# Designing a minibinder against a DUF2624 protein

The target is a DUF2624 domain-containing protein from Pallidibacillus, possibly just one domain of it.

Target sequence: MKFLEKIINAKLNGISGKELQKFAFQFNIDVTLEQAELVSRYLKGKNIDVFNKTDRENLLKEISNIAGPETAKKVNQLFSNFVN

Starting minibinder: DEEDKEEIREYARRILKRLLRWMRKKEKESGDSSAVRNLIIMLRELMPDVVNELMREVRKGMSEEEVVEILEEFRDAFKKMLSQ

Predicted structure:
Amino acid sequence: MKFLEKIINAKLNGISGKELQKFAFQFNIDVTLEQAELVSRYLKGKNIDVFNKTDRENLLKEISNIAGPETAKKVNQLFSNFVN
Amino acid sequence: DEEDKEEIREYARRILKRLLRWMRKKEKESGDSSAVRNLIIMLRELMPDVVNELMREVRKGMSEEEVVEILEEFRDAFKKMLSQ
């Protein structure tokens, strides 16, 4: 499990806005490129551990601020598929 | 040597593709949906990152036995997530 978590965290913390938008679209989460770039900027350099509840909640708050509560809810539901 | 390392890379790709085929088969059997679909998408998008990170560890000295163990843990994690 630790290897998978390392890969997921590394991918998210290094992801570009374009890649993030593409990823979100595959999961049926529709965000603008501007929104994706802002989320990407938030992720960059923070070493977010999405398997840590506090880091995940802070990320979800930021996503809600950038892209709205409906998008944050979809992302939260997506996290529940991979976390526990 | 580099030839042995390439064999490890191809082995990793083969194991991950086999897991992906198994998951797609389970998706057809379940008739349910978004959770299984999301795990399939996750595996597809993570496969290159998993292989690349594994090869970085092999170049640092990870043994073939450790590669097998990690790939089995990875497979088991996805199987567990699918059964939830």

All structures and binding changes here are computed predictions, not measurements.

## Design 1

Predicted affinity following Ala35 to Lys turns out higher than in the starting binder, our first reference. In the binder's second helix, alanine only grazes target Asn81, whereas lysine packs against it, probably thanks to its longer reach. Binder Leu46 also gains target Ile7, while binder Leu39 loosens from target Phe82. This design becomes the reference.

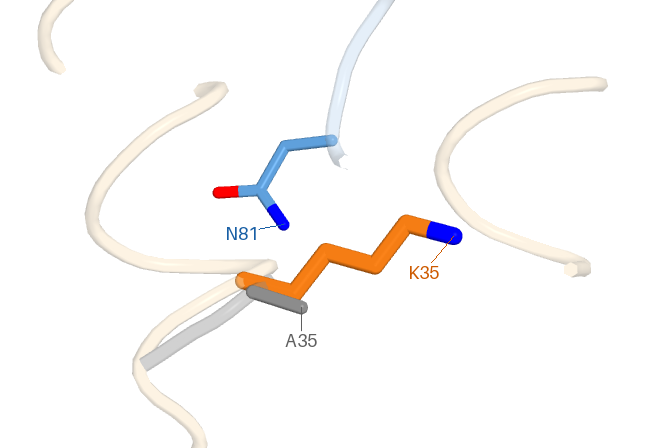
Ala35 to Lys beside target Asn81, with the old side chain gray, the new one orange and target residues blue. These views use one predicted model apiece and draw its polar contacts as dashes; the discussion ignores those that don't recur across predictions.

## Design 2

Ala77 to Leu yields a binder predicted to grip less firmly than the reference. Either residue at this third-helix position rests on target Met1, but binder Leu46, Val50 and Glu53 lose packing against target Ile7, Phe3 and Lys6, respectively. The extra bulk may nudge the surfaces apart. Alanine stays.

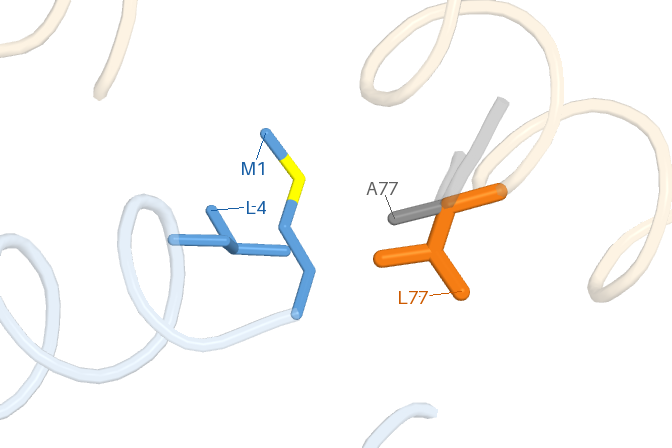
Ala77 to Leu, with target Met1 and Leu4.

## Design 3

With Leu39 to Thr, the modelled binder grips far worse. Leucine, in the second helix, brushes target Asn81 and Phe82; threonine brushes only Phe82. Binder Asn38 also loses its hydrogen bond to target Asn81, and Leu46 its contact with target Ile7. A short, polar, β-branched residue may support this helix poorly, so leucine remains.

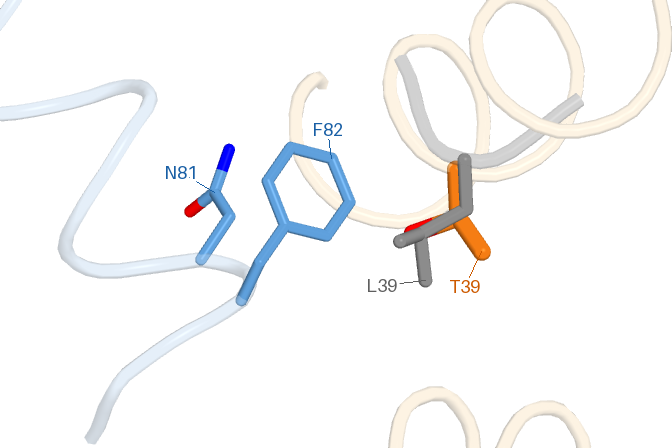
Leu39 to Thr, with target Asn81 and Phe82.

## Design 4

The computed verdict on Glu57 to Leu is a gain in binding. This second-helix position trades a salt bridge with target Lys6 for a light touch on target Phe3. Binder Phe74 now packs against Phe3 too, while Glu53 stops packing against Lys6. Nonpolar cover around the ring may be worth more than the ion pair. This is the new reference.

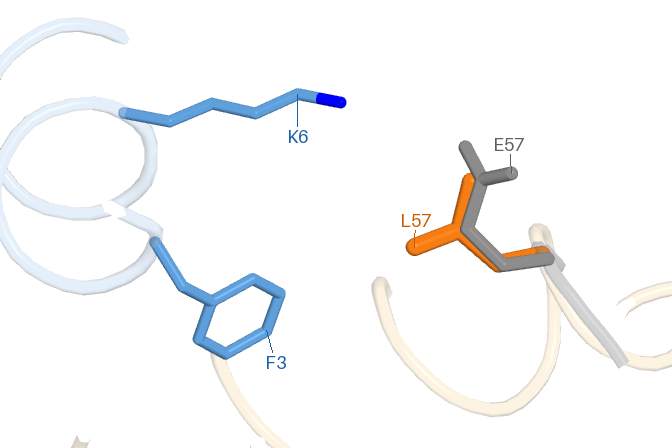
Glu57 to Leu, with target Phe3 and Lys6.

## Design 5

Affinity after Phe78 to Met is predicted to be lower. Both side chains reach from the third helix to target Leu4. Elsewhere, binder Leu46 gains target Lys11 and binder Met42 loses target Phe23. The flexible replacement may brace this interface less well than a ring, and it is dropped.

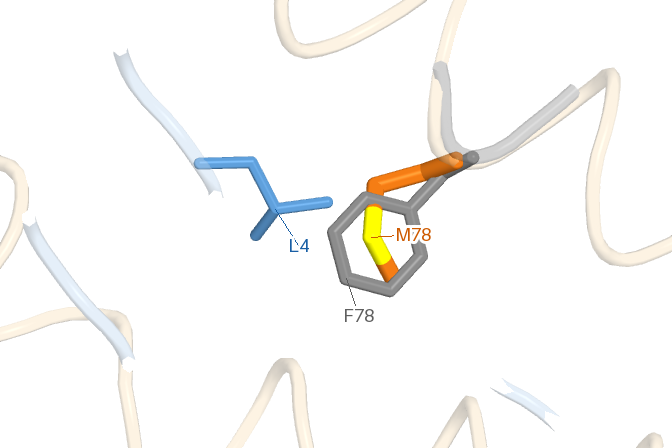
Phe78 to Met, with target Leu4.

## Design 6

Glu45 to Asp gives a binder expected to hold far less firmly. From the second helix, glutamate packs against target Phe23 and Gln26 and hydrogen-bonds to the latter. Aspartate keeps only Phe23. One carbon shorter, it seems to leave a charge beside the ring without reaching a polar partner. The reference stands.

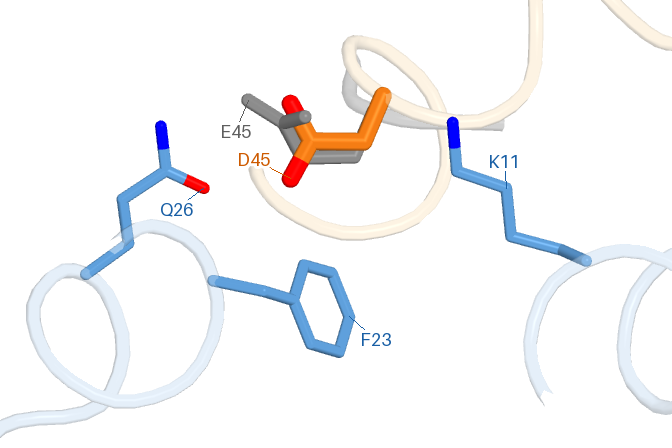
Glu45 to Asp, with target Lys11, Phe23 and Gln26.

## Design 7

With Met42 to Ala, Glu45 to Ile and Met81 to Arg together, the binder is predicted to grip better. Met42 lies against target Phe23, Phe27 and Phe82, while alanine retains only Phe82. Ile45 gives up Gln26 but covers both Phe23 and Phe27. In the third helix, Arg81 keeps methionine's packing on target Phe82 and adds a hydrogen bond to its backbone. Binder Leu46 and Asp49 also gain packing against target Lys11.

Isoleucine plausibly suits the aromatic patch, with alanine making room, but no single mutation can be credited. All three enter the reference.

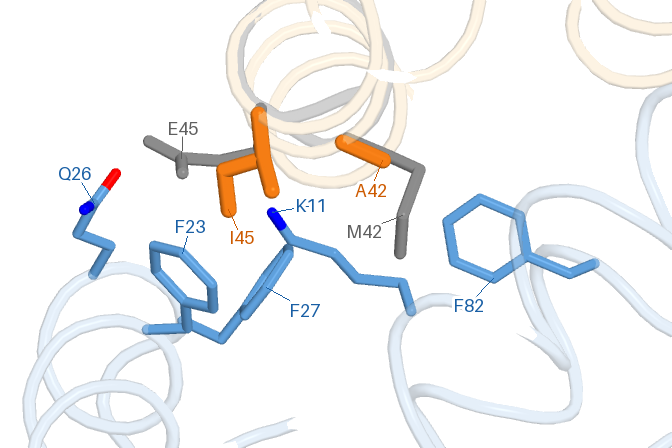
Glu45 to Ile and Met42 to Ala, with target Lys11, Phe23, Gln26, Phe27 and Phe82.

## Design 8

The prediction for Lys5 to Ala is essentially no change in binding. Neither residue at this first-helix position makes lasting contact with the target, which likely explains the indifference. Lysine stays.

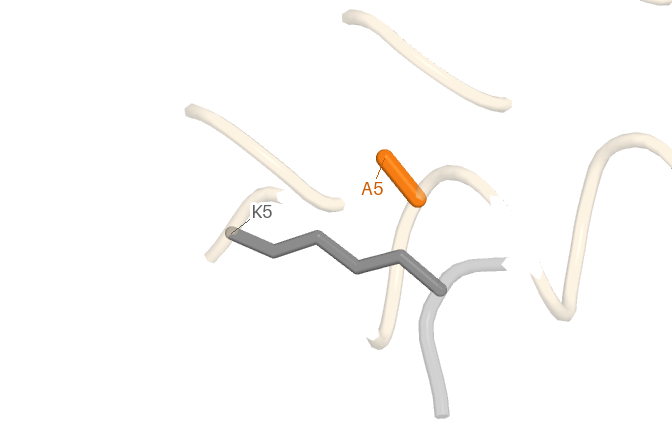
Lys5 to Ala, with no target residue near enough to draw.

## Design 9

Modelled affinity following Lys5 to Ala, Asn38 to Asp and Ile70 to Leu is about unchanged. Position 5 remains off the interface. In the second helix, Asp38 preserves packing against target Phe27 and Leu78 but lacks asparagine's hydrogen bond to target Asn81. In the third, Leu70 meets target Phe3 as isoleucine does. Binder Phe78 gains target Phe82, and Val50 loses target Phe3. These shifts may be minor or may cancel; none of the mutations is kept.

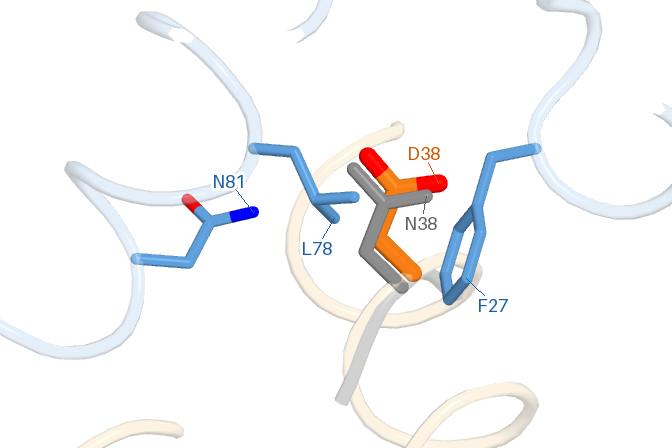
Asn38 to Asp, with target Phe27, Leu78 and Asn81.

## Design 10

Ile70 to Leu alone yields a binder predicted to grip about as firmly as the reference. Contact with target Phe3 persists, although binder Val50 again loses that ring. Either of these equally sized nonpolar residues apparently serves, and isoleucine is retained.

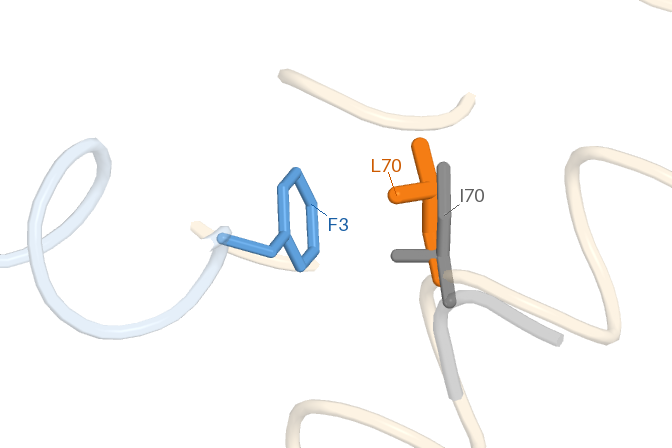
Ile70 to Leu, with target Phe3.

## Design 11

With Phe78 to Met on the current reference, the computed grip is about the same. Position 78 still packs against target Leu4, now joined by binder Arg81. In design 5, the same mutation cost a contact made by Met42, which has since been replaced. Its effect therefore seems to depend on the surrounding residues. Phenylalanine stays.

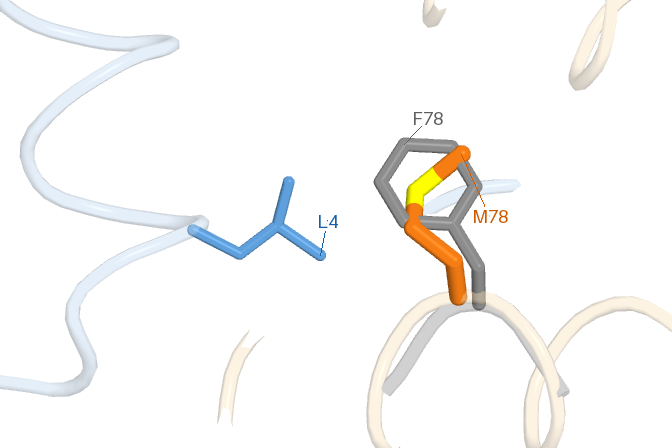
Phe78 to Met, with target Leu4.

## Design 12

The binding forecast for Pro48 to Gly is no real change. Swapping a rigid residue for a flexible one could affect the second helix, but neither has a steady partner on the target. The mutation is not adopted.

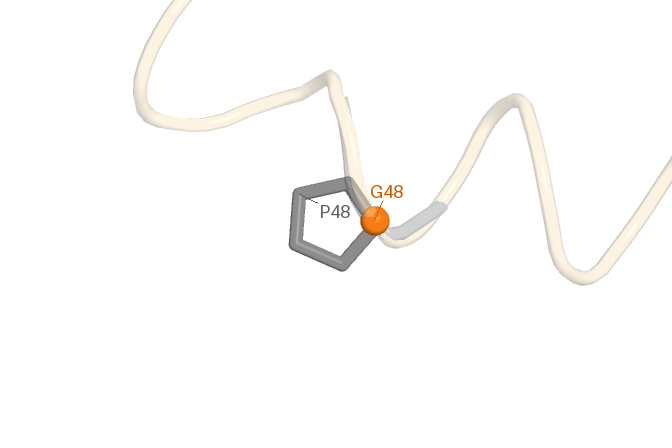
Pro48 to Gly, with no target residue close enough to show.

## Design 13

Predicted affinity after Phe74 to Ser comes out far lower. The third-helix phenylalanine packs against target Phe3 and Leu4, and small, polar serine probably cannot fill that nonpolar space. The variant's placement on the target is uncertain, so its contacts cannot be read. Phenylalanine remains.

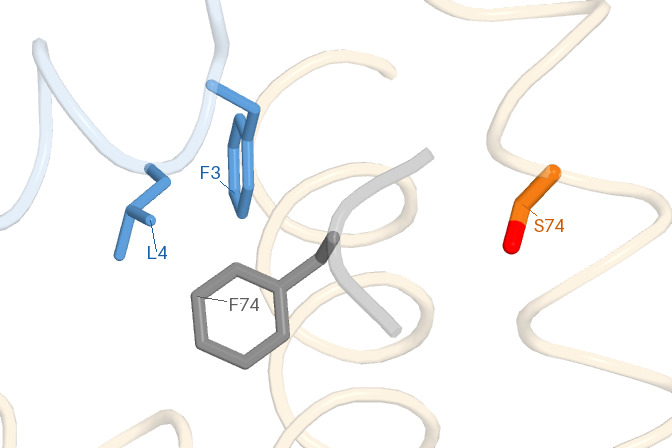
Phe74 to Ser laid onto the reference pose, with target Phe3 and Leu4.

## Design 14

Glu73 to Ser produces a binder expected to grip far less firmly. Glutamate, in the third helix, hydrogen-bonds to the backbone of target Phe3. Backbone NH groups at the start of a helix are good partners for a carboxylate, and serine may be too short to substitute. This remains an inference, since no reliable binding arrangement emerges. Glutamate stays.

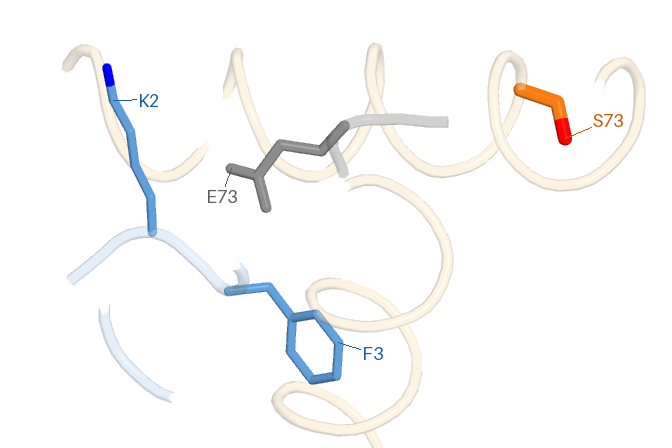
Glu73 to Ser overlaid on the reference pose, with target Lys2 and Phe3.

## Design 15

With Lys35 to Ile, the modelled binder holds far worse. Lysine packs against target Asn81, but the isoleucine variant cannot be positioned with confidence. Since lysine also outperforms alanine, this site may need a long, flexible side chain with a polar tip. Lysine is kept.

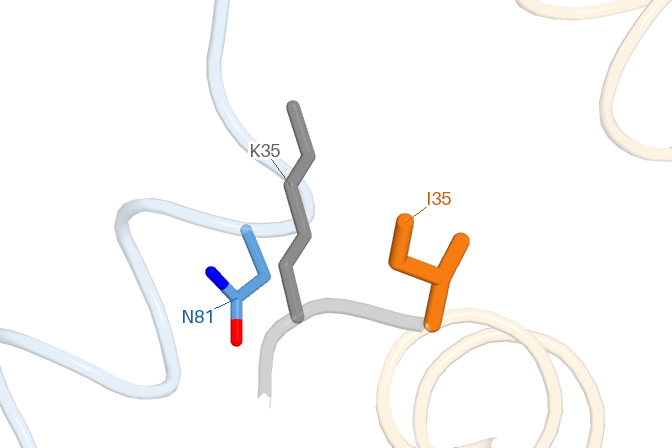
Lys35 to Ile placed on the reference pose, with target Asn81.

## Design 16

The computed result for Ser33 to Pro, Ser34 to Lys and Asn38 to Asp is a large loss of binding. Position 33, in a loop, and position 34, opening the second helix, make no stable target contact before or after. Asp38 keeps target Phe27 and Leu78 but loses the hydrogen bond to target Asn81, and binder Arg37 loses its bond to the backbone of target Gln26.

Asp38 is tolerated within design 9, so replacing the serines may disturb the start of the helix, though the causes are not separated. The reference is unchanged.

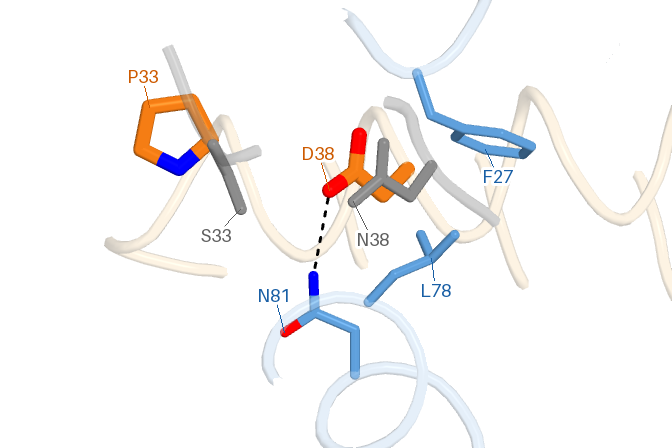
Asn38 to Asp and Ser33 to Pro, with target Phe27, Leu78 and Asn81.

## Design 17

Affinity following Glu7 to Ala is predicted to be about the same. Like position 5, this first-helix site has no persistent target contact with either residue, so its charge appears to matter little. Glutamate stays.

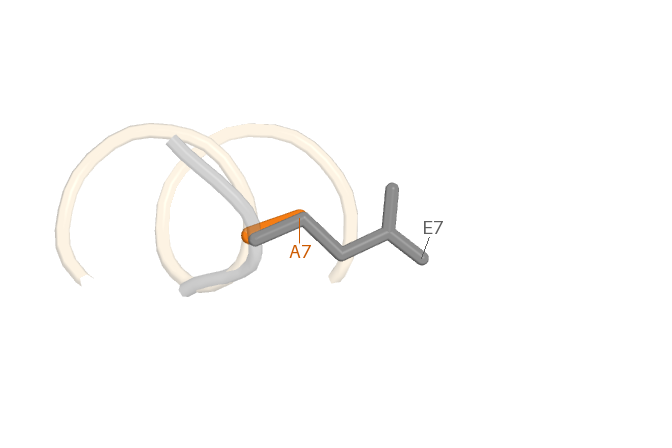
Glu7 to Ala, with no target residue within drawing distance.

## What this target wants from a binder

The best overall is design 7, carrying Ala35 to Lys, Met42 to Ala, Glu45 to Ile, Glu57 to Leu and Met81 to Arg. Its interface is modelled with confidence, and it is predicted to bind far better than the starting binder.

Final sequence: DEEDKEEIREYARRILKRLLRWMRKKEKESGDSSKVRNLIIALRILMPDVVNELMRLVRKGMSEEEVVEILEEFRDAFKKRLSQ

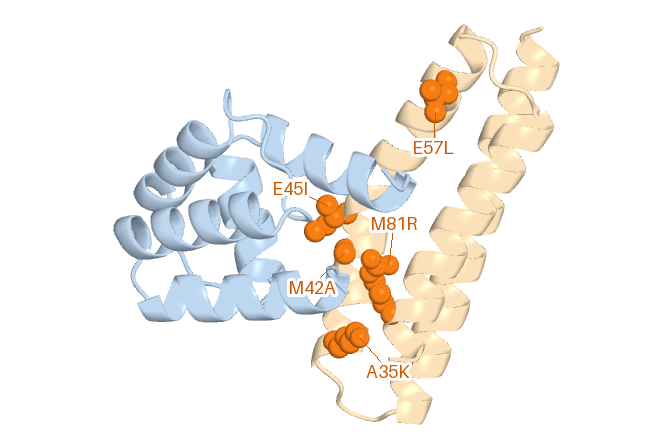
The final complex, with the target pale blue, the binder pale orange and side chains that differ from the start as orange spheres.

The predictions favor nonpolar cover from the binder's second and third helices. Binder Phe74, Phe78, Leu54, Val50, Leu46 and a small Ala77 meet target Phe3, Leu4, Ile7 and Ile8, with isoleucine or leucine at 70. Leucine is preferred to glutamate at nearby 57. Binder Leu39, Ile41, Ala42 and Ile45 cover target Phe23, Phe27 and Phe82, although Ala42 and Ile45 are supported only as a set with Arg81.

Around this packing, the predictions favor polar side chains with enough reach. Binder Lys35 and Asn38 meet target Asn81, and binder Arg37, Glu73 and Arg81 hydrogen-bond to the target's backbone. Binder Asp49 and Glu53 form salt bridges with target Lys11 and Lys6, respectively.

The predictions disfavor short polar replacements at binder positions 39, 45, 73 and 74, leucine's bulk at 77, isoleucine at 35, and changing Ser33, Ser34 and Asn38 together to Pro, Lys and Asp.